Designing an antibody against a DUF3850 domain

This site poses a mixed chemical problem: nonpolar side chains on the target's strands lie close to charged residues and the start of the chain. A binder must cover the nonpolar surface while finding partners for the polar groups it buries. The target is a DUF3850 domain-containing protein from Flavobacteriales, possibly just one domain of it, and the binder is an antibody Fv.

Target sequence: MRVHELKVKQPFYDDLYFQKKSFEVRLNDRNYKKGDILHLKEFPKENFEKQTGLFREVIYILEGGEYGIKKDYVVLGLKKIEIK

Starting design: VH: EVQLVESGGGLVQPGGSLRLSCAASGYTISNKVMNWVRQAPGKGLEWVGMILAAIQLERYNQKFKDRFTISVDKSKNTLYLQMNSLRAEDTAVYYCARTITSYPGYPFGYWGQGTLVTVSS VL: DIQMTQSPSSLSASVGDRVTITCRASKTIKKFLAWYQQKPGKAPKLLIYSASSLQSGVPSRFSGSGSGTDFTLTISSLQPEDFATYYCQQYDDDPWTFGQGTKVEIK

The predicted pose of the binder on its target:
Amino acid sequence: MRVHELKVKQPFYDDLYFQKKSFEVRLNDRNYKKGDILHLKEFPKENFEKQTGLFREVIYILEGGEYGIKKDYVVLGLKKIEIK
Amino acid sequence: EVQLVESGGGLVQPGGSLRLSCAASGYTISNKVMNWVRQAPGKGLEWVGMILAAIQLERYNQKFKDRFTISVDKSKNTLYLQMNSLRAEDTAVYYCARTITSYPGYPFGYWGQGTLVTVSS
Amino acid sequence: DIQMTQSPSSLSASVGDRVTITCRASKTIKKFLAWYQQKPGKAPKLLIYSASSLQSGVPSRFSGSGSGTDFTLTISSLQPEDFATYYCQQYDDDPWTFGQGTKVEIK
């Protein structure tokens, strides 16, 4: 299980924050696996390194090569992480 | 700039306990994956475990199951390693380490200088 | 657990020599391999990540290659400051594991 820090531009960052968007489309240069954690940080953003960002769990992976999605890309289905 | 400083090492008898500290500066420790790595004298490196405090995620090398616990004090920006039921084979230099976040890397780009733990009668 | 095996355990070489160190994973780790240099009494220093990407500030005489299970660190022209122990490490899946190390001694 790995934690991936990813930059997210607006409006997609806000859509993820408000849970209107529950997925990411990415080049699969990270070998994403179910159970991996995405640490999503808004970019560009002043004081980028200091932001808390969003944490999401990868619960589904659709590999590219069909339906118009490029072969080296994936669609990552995301779940909000429950914190006690 | 990022700095990591370990402390709390020393001599302890078998069966004893010891808590190591790693003071972090230059970033918010709870938002980054923090690791403990150890190195027995004259031997190689061994990953102990990690924590991502922001989501209460902990992972351990099963070798240390139930003896070692990693924690973070957010107010002190400090990582801890609680070691219990210590054995002679736990004698090592203990490092805290942070992953790099540069795409596409996740290996340990930031290391402290280490603290020596000696478990001996 | 993914086991990492380095070869050789130690070597001696002269300044200017080309040095090659190998690392084998017990199963595919794709390109999720790092190389570290460690000098006596010091913390490890990251040299290479993603099998072949050079970390900032590392001299260009260091290079890495490989993917899958077989990986190589090369020092193209050994320098006196390259006396150290070198470790490979996989970061494809936890527990994150290291090779046993290769000690490089300068003649």

Numbering is sequential along each chain, without any antibody numbering scheme. All structures and binding effects here come from computation, not experiment. Each round is compared with the reference, the best design so far, which is initially the starting design.

1. We begin with heavy-chain L52W and I55A and light-chain D94N. L52 rests on target V3 and F55, I55 covers target I37, F55, I81 and I83, and D94 hydrogen-bonds to the backbone of target M1. Swap in these three and the binder ends up a far weaker predicted binder. No reliable complex emerges. Crowding at 52 or lost nonpolar contact at 55 could be responsible, but the substitutions cannot be separated.

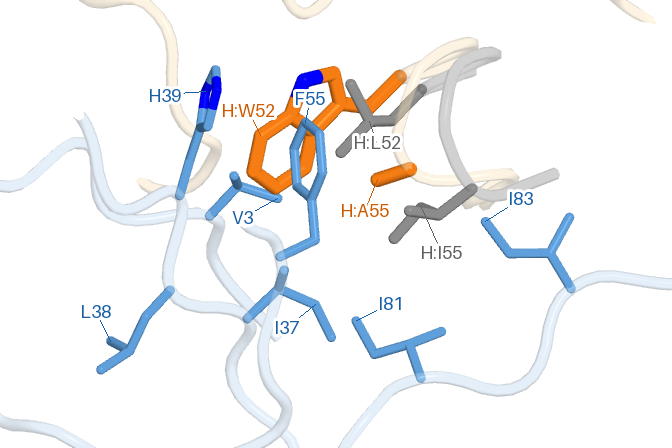
Heavy-chain L52W and I55A, overlaid on the earlier pose near target V3, I37, F55, I81 and I83, with old side chains gray, new ones orange and target residues blue. The close-ups each come from a single predicted structure, whose polar contacts are dashed; the text follows the consensus of the predictions, so the two can differ.

2. Heavy-chain L52M alone changes the leucine lying against target V3 and F55. Predicted binding drops steeply, and the complex cannot be placed with confidence. Methionine is nonpolar too, but longer, unbranched and more flexible, so this spot probably depends on leucine's shape.

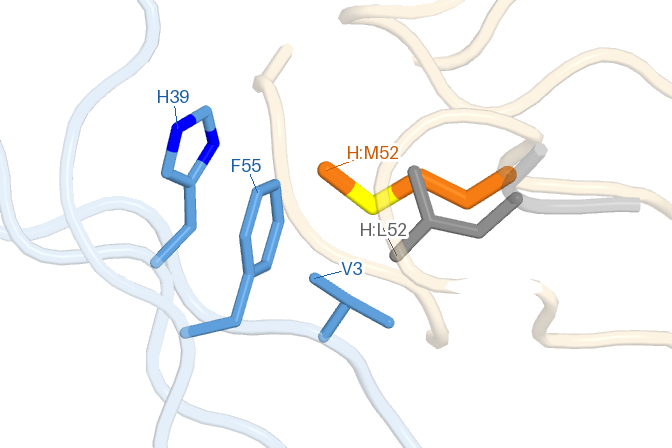
Heavy-chain L52M, overlaid on the earlier pose beside target V3, H39 and F55.

3. Heavy-chain L52D comes with light-chain D92G and D93N. L52 covers target V3 and F55, D92 forms a salt bridge with target K33, and D93 hydrogen-bonds to the backbone of target M1. The direction of predicted binding is sharply downward, again without a trustworthy pose. Burying a carboxylate against nonpolar residues is costly, and removing the salt bridge may add to the loss.

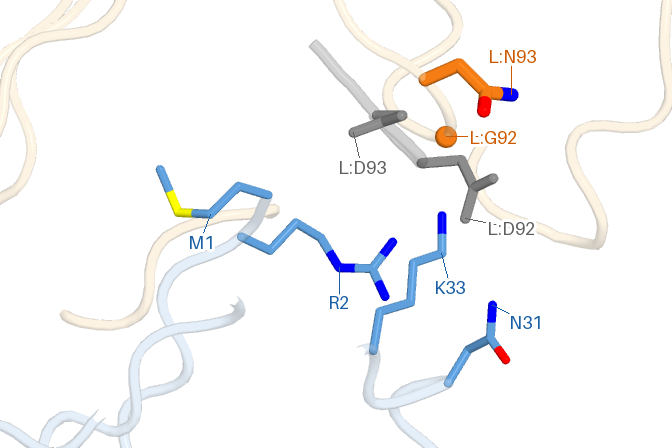
Light-chain D92G and D93N, overlaid on the earlier pose near target M1, R2, N31 and K33.

4. This round combines heavy-chain A54W and T101K with light-chain F32W. A54 touches target F55, T101 meets target E5, and F32 lies against target R2, R30 and N31. For this binder, the combination greatly hinders predicted binding. No dependable pose results. All three side chains grow, so crowding is plausible, though we cannot say where. The starting design remains the reference.

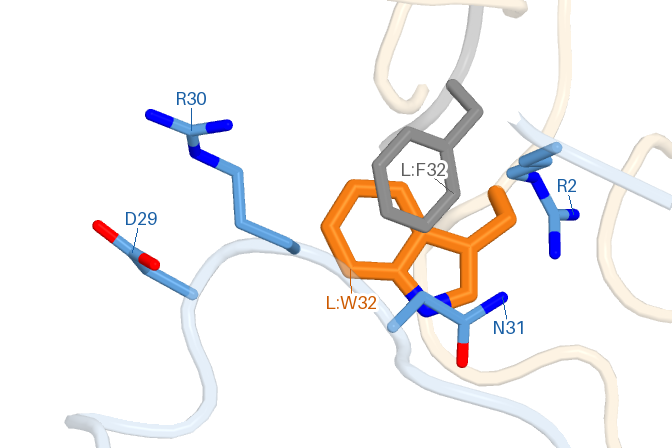
Light-chain F32W beside target R2, D29, R30 and N31.

5. Heavy-chain I100D changes a CDR-H3 residue with no lasting target contact. What this variant does to predicted binding is improve it, and it becomes the reference. D100 also stays clear of the target, but neighboring T101 gains contact with target V3 and backbone hydrogen bonds to E5 and R30. Some contacts go, including the hydrogen bond from heavy-chain Y103 to target D29. The aspartate likely acts indirectly, through the loop's shape.

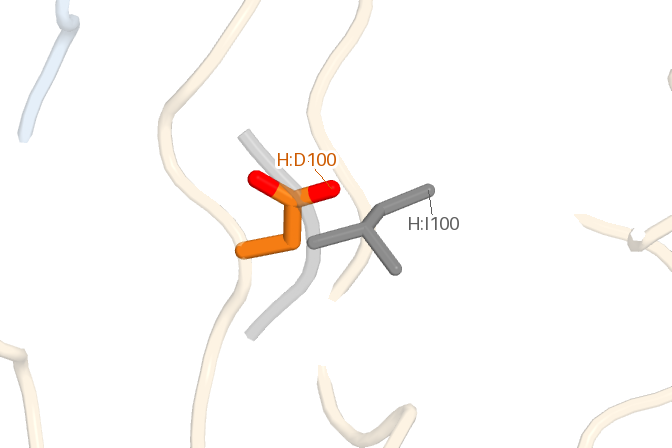
Heavy-chain I100D, with no target residue near enough to draw.

6. Heavy-chain Y103G removes a ring that rests on target D29 and R30. The short version: likely no change in binding, so the reference stays. The G103 backbone hydrogen-bonds to target R30, while T101 loses its bond to that residue. Heavy-chain Q56 also gains a bond to the backbone of target K84. These new contacts may offset the missing ring.

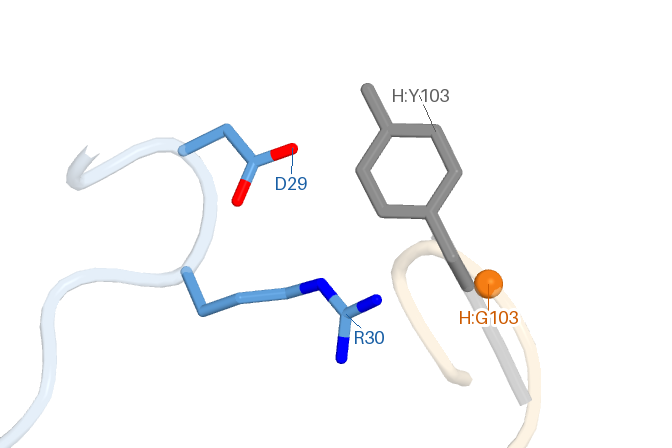
Heavy-chain Y103G beside target D29 and R30.

7. Heavy-chain L57F, S102R and Y103F arrive together. L57 touches target M1, S102 grazes target E5 and R30, and Y103 lies on target D29 and R30. Swap these in and the binder is predicted to end up stronger, so all three carry forward. F57 now contacts target R2, V3 and I37, R102 reaches the acidic E5, and F103 keeps the tyrosine's partners. Wider nonpolar coverage and a positive charge near E5 could both contribute, but neither is isolated.

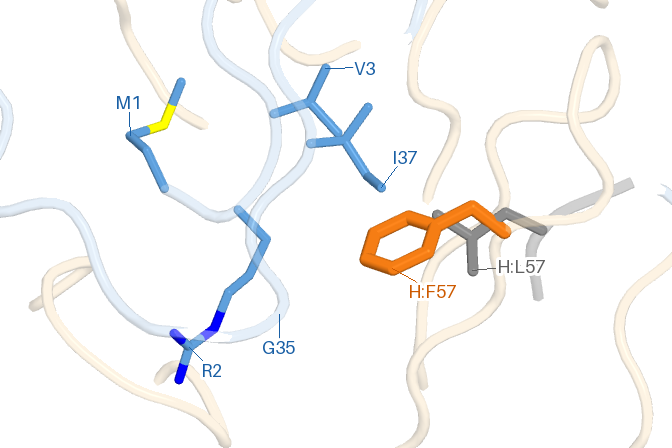
Heavy-chain L57F among target M1, R2, V3 and I37.

8. Heavy-chain F103G takes away the ring against target D29 and R30 in this new background. Predicted binding falls a long way. G103 again bonds to R30 through its backbone, but the pose shifts and heavy-chain F57 leaves target R2, V3 and I37 for M1. Since glycine is tolerated in round 6, the ring's value apparently depends on its surroundings; here it may steady the pose.

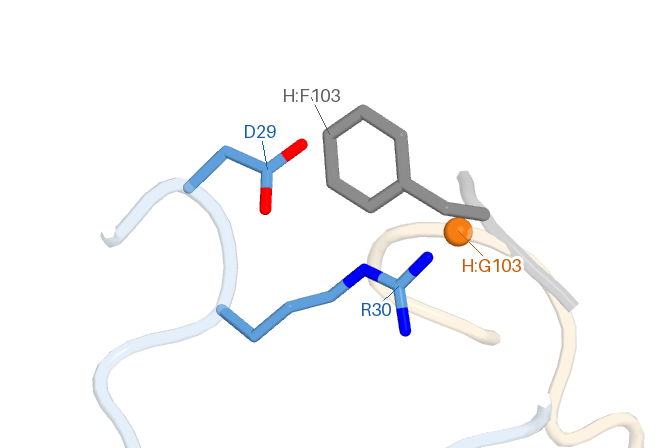
Heavy-chain F103G next to target D29 and R30.

9. Heavy-chain F57H alters the ring contacting target R2, V3 and I37. Predicted binding heads downward, and the reference holds. The pose moves, with H57 touching target I37 and I81. A smaller, more polar ring is probably less suited to this largely nonpolar surface.

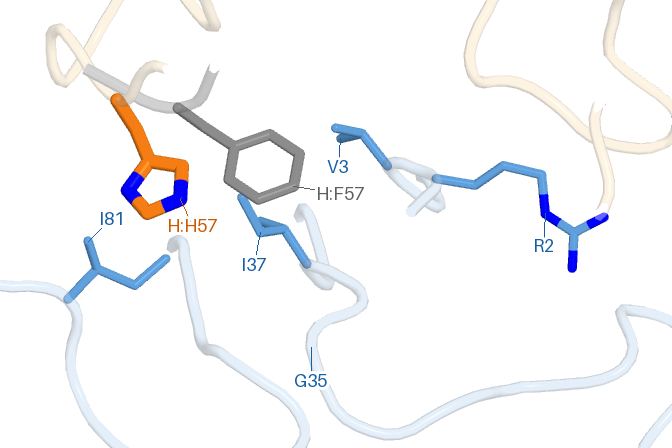
Heavy-chain F57H near target R2, V3, I37 and I81.

10. Light-chain Y91D replaces a tyrosine that lies against target M1 and shares a backbone hydrogen bond with it. For this binder, the substitution hinders predicted binding. D91 makes a backbone-mediated hydrogen bond with target R2, the pose shifts, and heavy-chain F57 loses target R2, V3 and I37. The tyrosine may support the arrangement that F57 occupies.

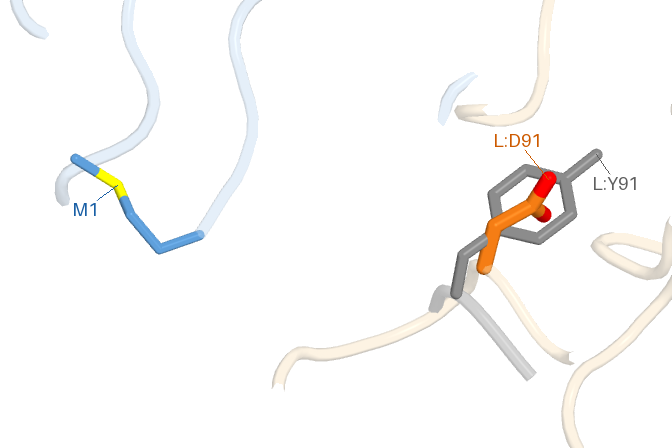
Light-chain Y91D beside target M1.

11. Heavy-chain R102S and Y106N join light-chain K30V. R102 contacts target E5, Y106 brushes target M1, and K30 hydrogen-bonds to target N31. What this variant does to predicted binding is reduce it. S102 hardly reaches E5, N106 has no stable partner, and V30 touches N31 without the hydrogen bond. Light-chain F32 also loses target N31. Several modest losses may add up.

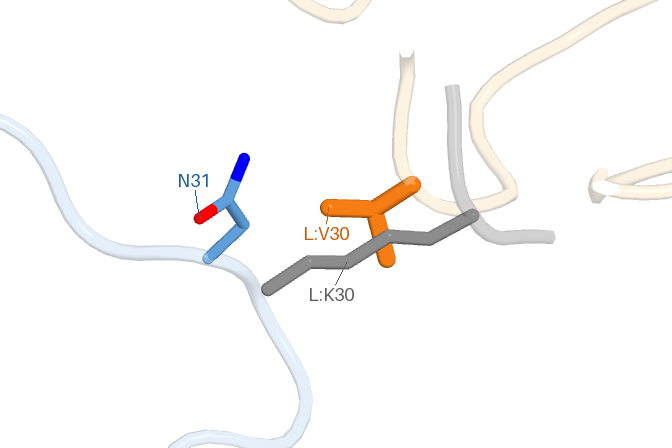
Light-chain K30V beside target N31.

12. Heavy-chain R102F accompanies light-chain D92T and D94K. R102 meets target E5, D92 hydrogen-bonds to target N31 and pairs with K33, and D94 pairs with target R2. The short version: likely much worse binding, with no credible pose. Both salt bridges lose their acids, and a lysine would face R2, so electrostatic mismatch is a reasonable suspect. The round 7 design is still the reference.

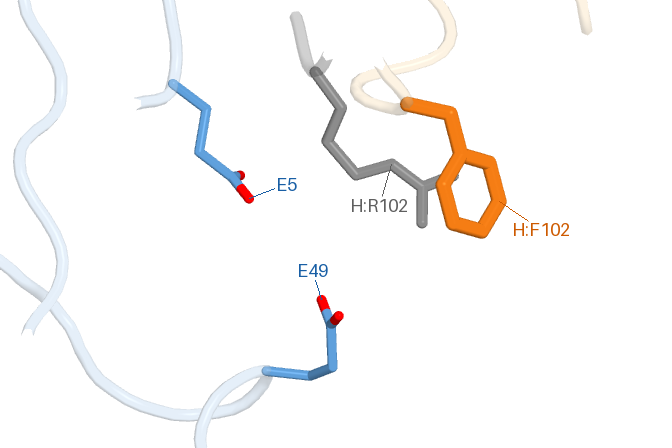
Heavy-chain R102F, overlaid on the earlier pose near target E5 and E49.

13. Heavy-chain G105K adds a long, charged side chain where glycine only skims target M1. Swap it in and the expected result is a much weaker binder. K105 finds no steady partner, the pose shifts, and heavy-chain F57 loses target R2 and V3. Glycine may allow a loop shape or close approach that lysine cannot.

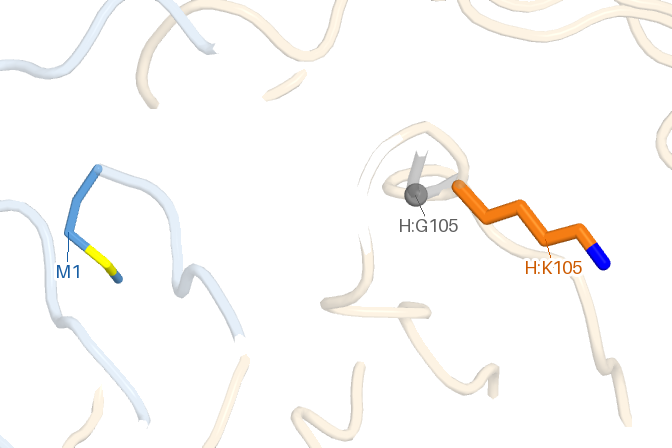
Heavy-chain G105K near target M1.

14. Heavy-chain F57L is combined with light-chain K30V and Y91D. F57 contacts target R2, V3 and I37, K30 bonds to target N31, and Y91 holds target M1. Predicted binding rises, making this the reference. In a shifted pose, L57 returns to M1, V30 only grazes N31, and D91 has its backbone-mediated bond with R2. Heavy-chain K32 regains a salt bridge to target E5, and heavy-chain A54 meets target F55 again. Y91D alone lowers predicted binding in round 10, so perhaps leucine suits the shifted pose better than phenylalanine, although K30V may also contribute.

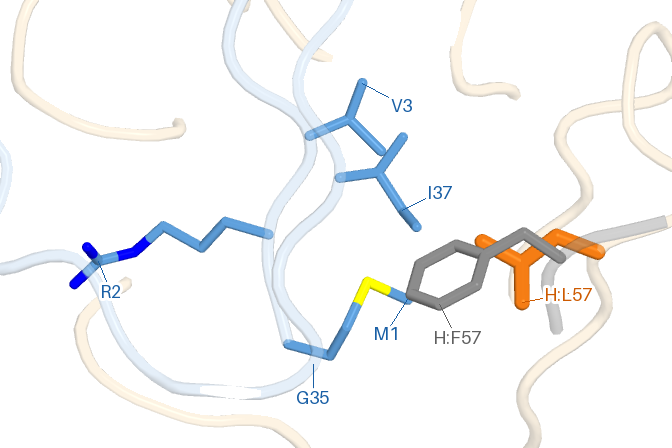
Heavy-chain F57L among target M1, R2, V3 and I37.

15. Heavy-chain L57I comes with light-chain D92V and D94Y. L57 touches target M1, D92 pairs with target K33, and D94 bonds to the M1 backbone. The predicted direction is downward. I57 contacts M1 and I37, V92 makes a backbone-mediated bond with target R2, and Y94 lies on M1. Heavy-chain Y106 loses target R2 and V3. The added nonpolar contact apparently fails to repay these losses and those of the aspartates.

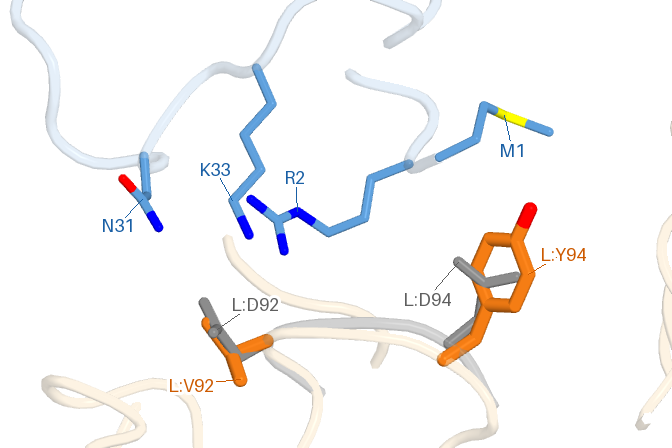
Light-chain D92V and D94Y near target M1, R2, N31 and K33.

16. Heavy-chain Q56W and R102Q join light-chain F32K. Q56 touches target I83 and bonds to the K84 backbone, R102 has a backbone bond to target R30, and F32 rests on target R30 and N31. Together they hinder predicted binding. W56 contacts I83 and K84 without the hydrogen bond, while Q102 keeps the R30 bond and touches E5. Light-chain K32 bonds to the N31 backbone but sits near positive target R2 and K33. Repulsion may outweigh the gains, which include a salt bridge from light-chain D91 to R2.

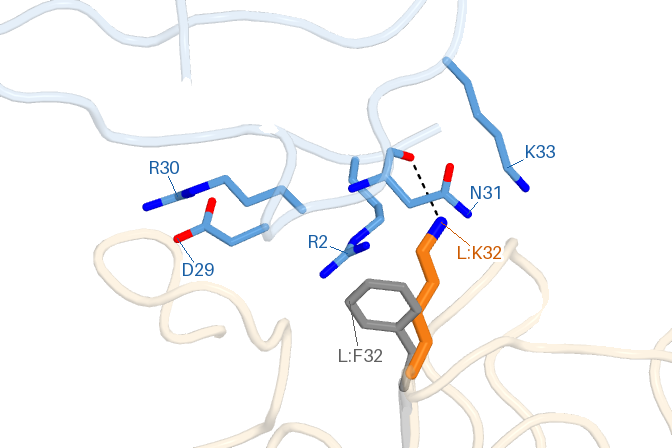
Light-chain F32K among target R2, R30, N31 and K33.

The best design overall is that of round 14, with a confidently modelled interface and far better predicted binding than the start. It carries heavy-chain I100D, S102R and Y103F and light-chain K30V and Y91D.

Final design: VH: EVQLVESGGGLVQPGGSLRLSCAASGYTISNKVMNWVRQAPGKGLEWVGMILAAIQLERYNQKFKDRFTISVDKSKNTLYLQMNSLRAEDTAVYYCARTDTRFPGYPFGYWGQGTLVTVSS VL: DIQMTQSPSSLSASVGDRVTITCRASKTIVKFLAWYQQKPGKAPKLLIYSASSLQSGVPSRFSGSGSGTDFTLTISSLQPEDFATYYCQQDDDDPWTFGQGTKVEIK

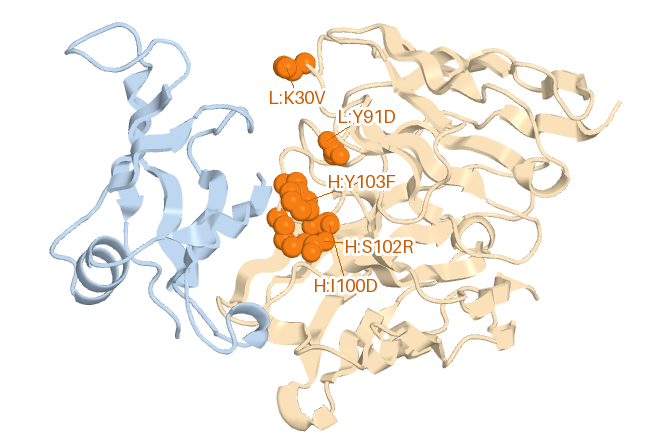
The whole final complex, with the target pale blue, the binder pale orange and side chains that differ from the start as orange spheres.

What does this target want? The predictions favor nonpolar CDR-H2 side chains over target V3, I37, F55 and I81, with leucine at heavy-chain 52, alanine at 54 and isoleucine at 55. Only the leucine is tested alone, and even methionine is a poor replacement. Heavy-chain 57 favors a nonpolar residue matched to the pose, here leucine against target M1.

In CDR-H3, the predictions favor aspartate at 100, apparently positioning the T101 backbone against target E5 and R30, along with glycine at 105. Y106 covers target R2 and V3. A ring at 103 is the safer choice, although its importance varies with the background. Nearby, heavy-chain K32 supplies the counter-charge for target E5.

On the light chain, the favored design has F32 against target R30 and N31, and aspartates at 91, 92 and 94 facing target R2, K33 and M1, respectively; D91 is favored only in combination. Combined substitutions suggest avoiding positive charge near target R2 and K33, removal of the acids at light-chain 92 and 94, and several enlargements at once in closely fitted positions.